# Designing a minibinder for a DUF98 protein

The target is a DUF98 domain-containing protein from Burkholderiales.

Target sequence: METMPLDEGKLISHEYPLSLFQKILLTTDGSVTHLLALYAGEKISVHKIEQFIGQGDAPAEMQCAPDARLLHRKIMLVDSKRKHVYAESTFVFERFSQTIQTKLLETDTPIGTLWKQEKVEMYREIIDIRVEHCATVAEHFGLPADTQLLSRSYLLHQGGLPLGVITEKFPLASFHA

Starting binder: MTLREKLVRRAAEYYRAKRRRGLSDEAASALFLIKMRRGAEKFGVSSDEVRREWNSLSWRERREVARLAKEGAQ

All structures and binding outcomes here are computational predictions; none has been measured.

## 1. A30->L and K35->E

True or false: these substitutions would cost the binder some predicted binding. True, and the loss is large, so the starting design remains the reference. The binder's A30 rested against target I127, and its K35 against target E61; now no reliable pose emerges. Leucine may crowd the site, or the new glutamate may repel E61.

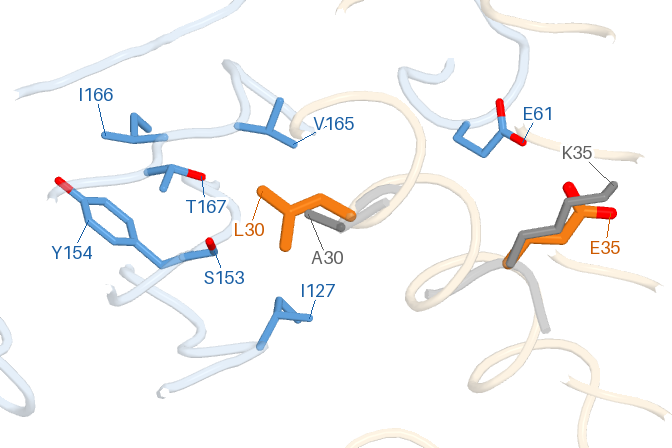
A30->L and K35->E near target I127 and E61, with old side chains gray, new ones orange and target residues blue. In every panel, a dashed line is a polar contact in that particular model; the text follows the consensus of the predictions, so the two can differ.

## 2. K18->M

Does predicted binding drop with K18->M? No, it climbs, and this design becomes the reference. Both side chains reach from helix 1 to target P59, but uncharged methionine probably suits the nonpolar ring better. Nearby, binder R21 trades hydrogen bonds to the backbone of target Q55 and G56 for a salt bridge with D57.

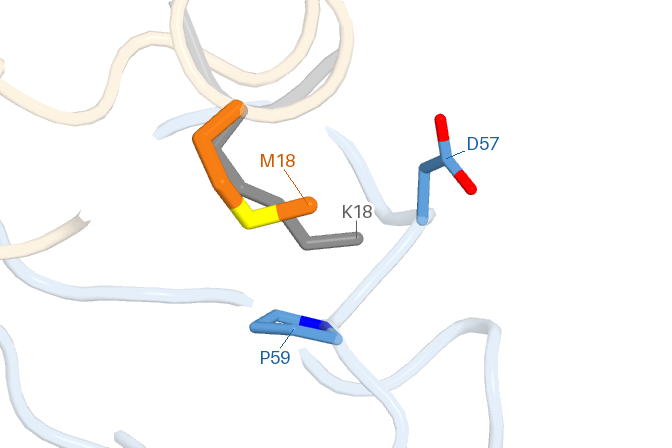
K18->M beside target D57 and P59.

## 3. N55->I

Is N55->I bad news for predicted binding? No, it is roughly neutral, and the reference keeps asparagine. Either residue in helix 3 lies against target P5, so a more hydrophobic side chain seems to add little here.

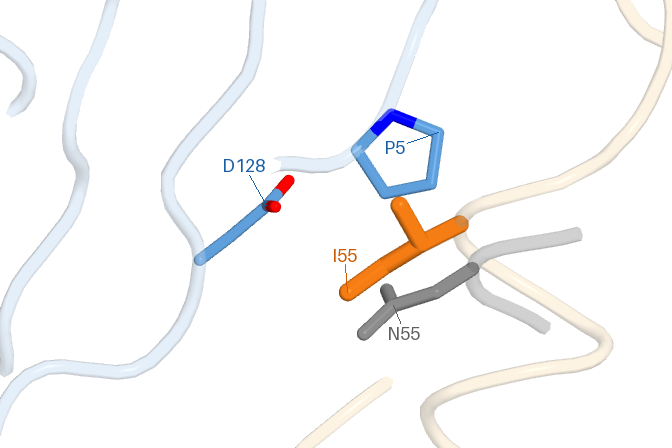
N55->I beside target P5 and D128.

## 4. R21->K and V65->I

Are these substitutions expected to enhance or reduce affinity? To enhance it, and both enter the reference. Lysine in helix 1 keeps arginine's salt bridge with target D57, loses its hydrogen bond to that residue's backbone, and reaches P59. Binder R51 also pairs with target D7. Position 65 makes no lasting target contact either way, but we cannot assign the credit to one substitution.

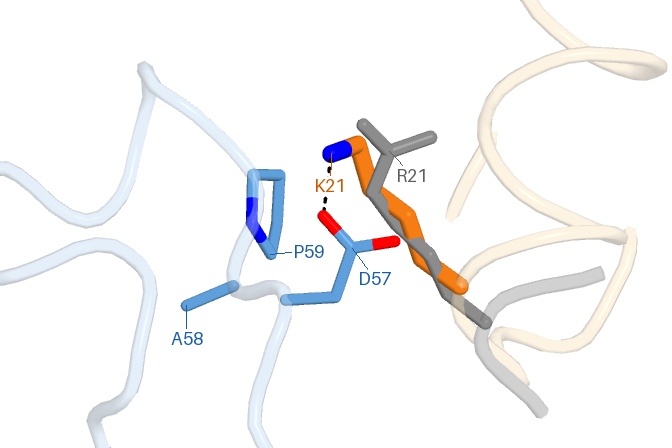
R21->K beside target D57, A58 and P59.

## 5. K21->N

What is the expected outcome of K21->N? Probably improved binding, and it becomes the reference. The salt bridge with target D57 goes. Instead, asparagine nestles against target G54, G56 and L70, hydrogen bonding to the G56 backbone and to H72. A short amide that both donates and accepts hydrogen bonds apparently fits better than a long, positive side chain.

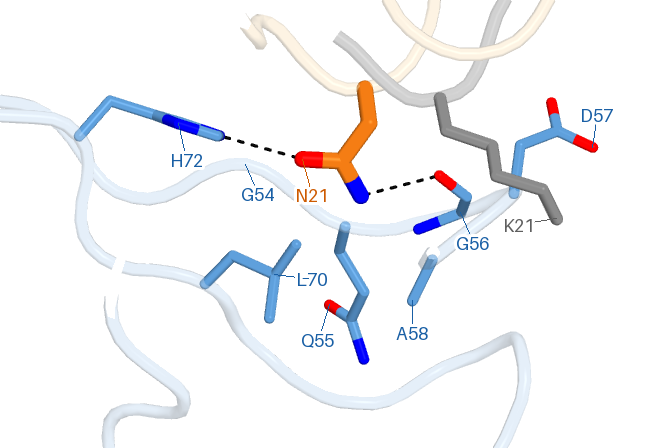
K21->N among target G54 through A58, L70 and H72.

## 6. Y14->F and N21->S

Do the predictions favor or disfavor complex formation with this pair? They strongly disfavor it, and the reference stands. Phenylalanine still touches target E61 but lacks the hydroxyl that hydrogen bonded to it. Serine bonds to the target's D57 backbone, giving up asparagine's bond to G56 and side-chain bond to H72. Either loss in helix 1 could matter.

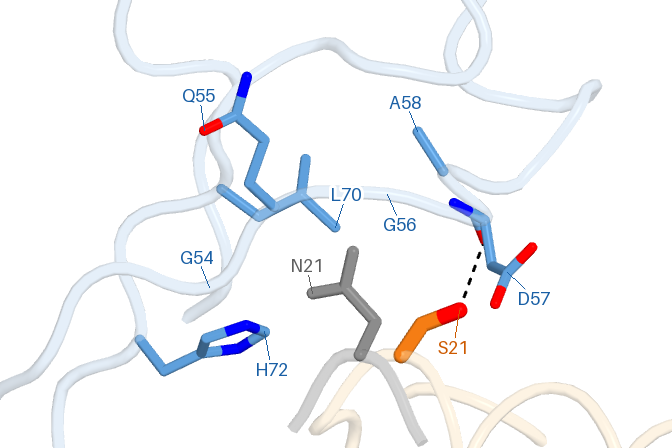
N21->S among target G54 through A58, L70 and H72.

## 7. A30->P and L31->I

True or false: this pair would weaken predicted binding. True, severely, and neither is kept. Binder A30 met target I127, while L31 lay against P59, E61, M62 and V165; the variant has no trustworthy pose. Proline could disrupt helix 2, and isoleucine, branched near the backbone, may fit poorly.

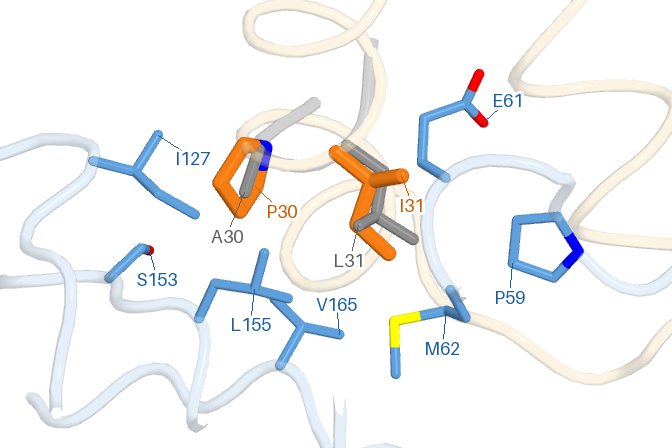
A30->P and L31->I laid onto the earlier pose, near target P59, M62, I127 and V165.

## 8. A27->V

Does modelled binding drop with A27->V? Yes, steeply, so alanine stays. In helix 2, alanine only grazed target E88, T90 and V165. Valine presses on E88 and V165, while binder L23 loses target P59. These contacts hardly explain so large a fall, though valine's early branching may sit badly in a helix.

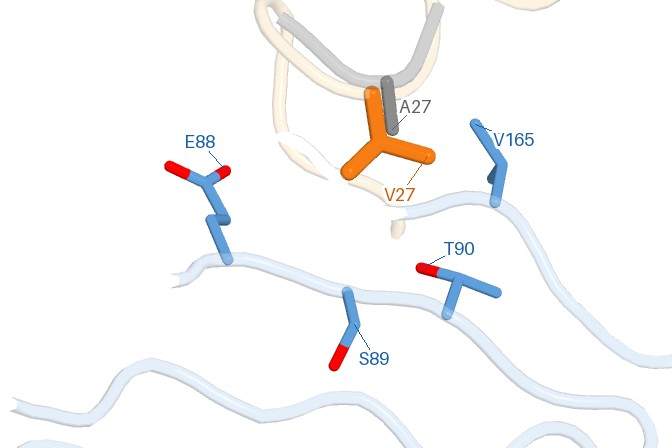
A27->V facing target E88, S89, T90 and V165.

## 9. G22->N and S58->W

Is this pair bad news for predicted binding? Yes, it suffers badly, and both are discarded. Binder G22 brushed target F52 and H72, and asparagine now leans on F52. S58 skimmed target E2, whereas tryptophan finds no stable partner. The contacts leave the loss unexplained; perhaps the loop needs glycine's backbone freedom.

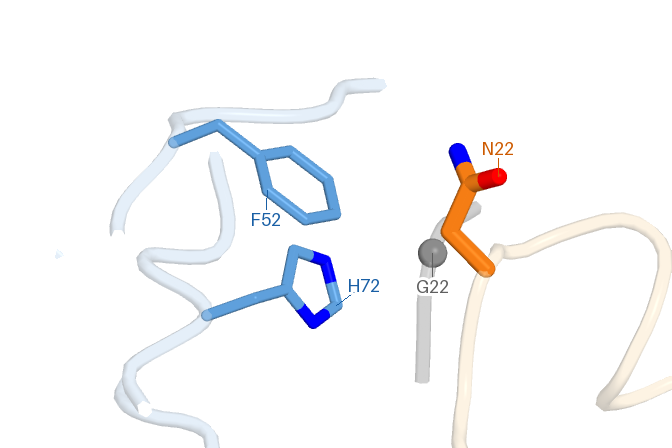
G22->N near target F52 and H72.

## 10. S24->K

Is S24->K expected to enhance or reduce affinity? To reduce it, so serine remains. This loop serine hydrogen bonded to target E88. Lysine gains a salt bridge with target E50 but loses that bond and approaches the like-charged K74. Binder E26 also slips off E88. The new charge pair apparently cannot cover those costs.

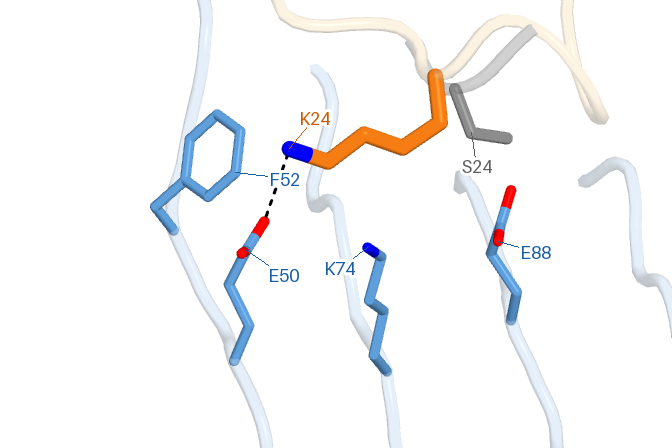
S24->K among target E50, F52, K74 and E88.

## 11. L31->F

What should we expect from L31->F? Probably much weaker binding, and the reference keeps leucine. Phenylalanine meets the same target residues, P59, E61, M62 and V165, but binder Y14 no longer rests against E61. The rigid ring may be too bulky, disturbing its neighbors.

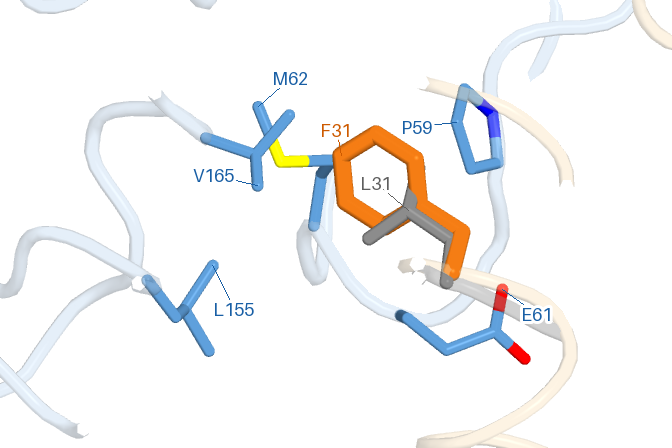
L31->F among target P59, E61, M62, L155 and V165.

## 12. A27->L and I34->L

Do the predictions favor or disfavor the complex with these substitutions? They favor it, and both join the reference. Where alanine scarcely reached, L27 covers target E88, S89, T90, V165 and I166. Leucine branches farther out than valine, which may let it fill this space without straining the helix. L34 keeps isoleucine's contacts with target I127 and L155, while binder L33 gains I127 and D128, and R37 bonds to the I127 backbone. Either substitution may contribute.

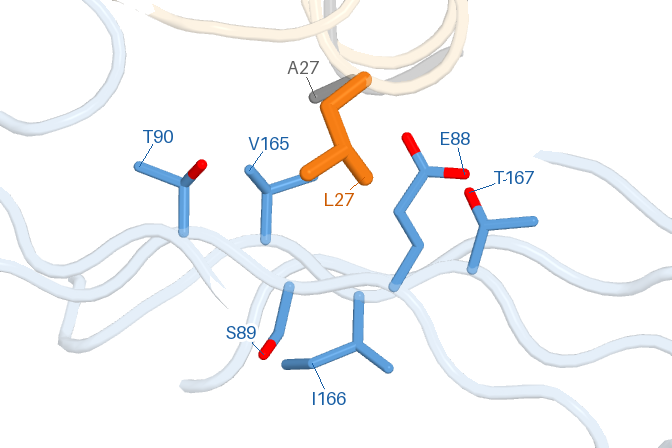
A27->L against target E88 through T90 and V165 through T167.

## 13. S24->H and L27->Y

True or false: this pair would cost some predicted binding. True, so the reference is unchanged. Histidine loses serine's hydrogen bond to target E88 and only brushes E50 and K74. Tyrosine leaves target T90, V165 and I166 for F52, H72, R73 and K74, hydrogen bonding to E50. It may be too large for leucine's niche, though both substitutions sacrifice contacts.

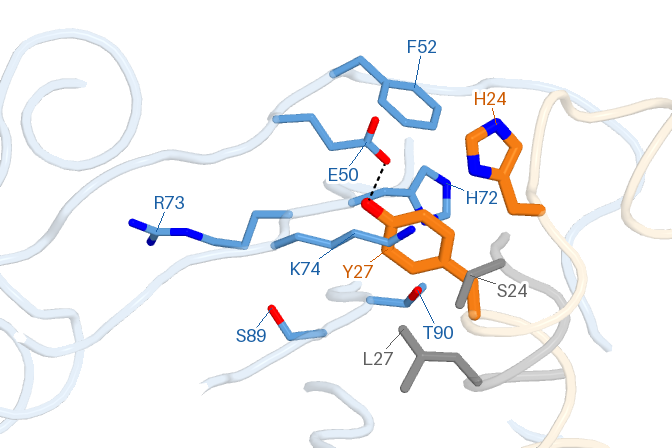
S24->H and L27->Y near target E50, F52, H72, K74 and T90.

## 14. L23->F and R52->I

Does predicted binding drop with this pair? No, it holds about steady, and the reference stays. In the loop, phenylalanine keeps leucine's contacts with target P59, H72 and T90 and adds L70, which binder N21 loses. Isoleucine in helix 3 gives up arginine's salt bridge with target D7. The effects may be small or may cancel.

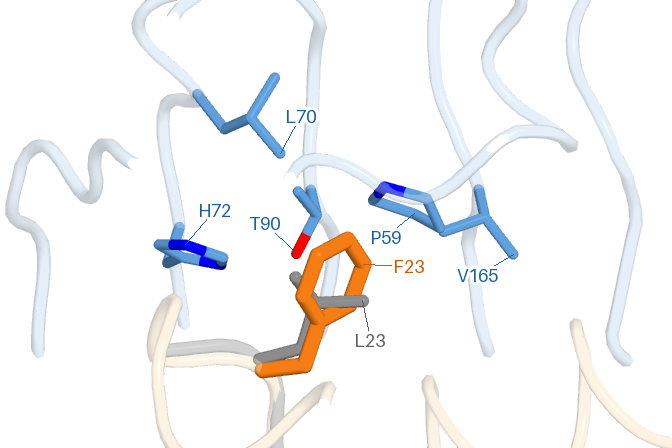
L23->F among target P59, L70, H72, T90 and V165.

## 15. L23->F and A30->F

Is this pair bad news for predicted binding? Yes, very bad, and neither is retained. Binder L23 lay on target P59, H72 and T90, and A30 just grazed I127, S153, V165 and T167; now there is no dependable pose. Since F23 was tolerated alongside I52, crowding at position 30 is the likelier cause.

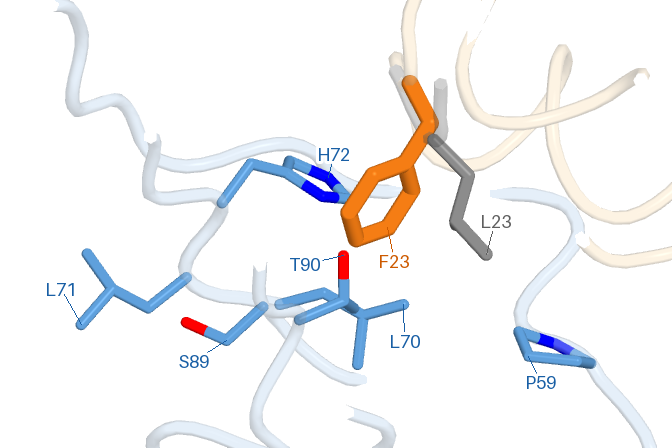
L23->F laid onto the earlier pose, near target P59, L70, H72 and T90.

## What does this target want?

Design 12 is the best overall, with a confidently modelled interface and predicted binding far better than the start. It carries K18->M, R21->N, A27->L, I34->L and V65->I.

Final binder: MTLREKLVRRAAEYYRAMRRNGLSDELASALFLLKMRRGAEKFGVSSDEVRREWNSLSWRERREIARLAKEGAQ

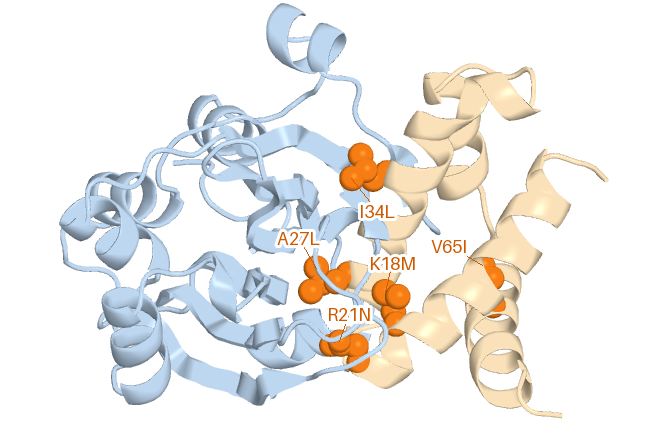
The final complex, with the target pale blue, the binder pale orange and side chains that differ from the start as orange spheres.

The predictions favor flexible, nonpolar side chains at the center: binder M18 on target P59, L27 against T90 and V165, L31 on P59 and V165, and L34 on I127 and L155. Position 23 seems to accept leucine or phenylalanine.

Around these, they favor well-placed hydrogen bonds: binder N21 to target G56 and H72, S24 to E88, and probably Y14 to E61. Salt bridges, including binder E26 to target K169 and R51 to D7, complete the modelled interface, though their individual worth is untested.

They disfavor valine at binder position 27, phenylalanine at 31 and lysine at 24. Replacing G22, A30 or K35, or putting tyrosine at 27, also looks risky, although that evidence comes only from paired substitutions.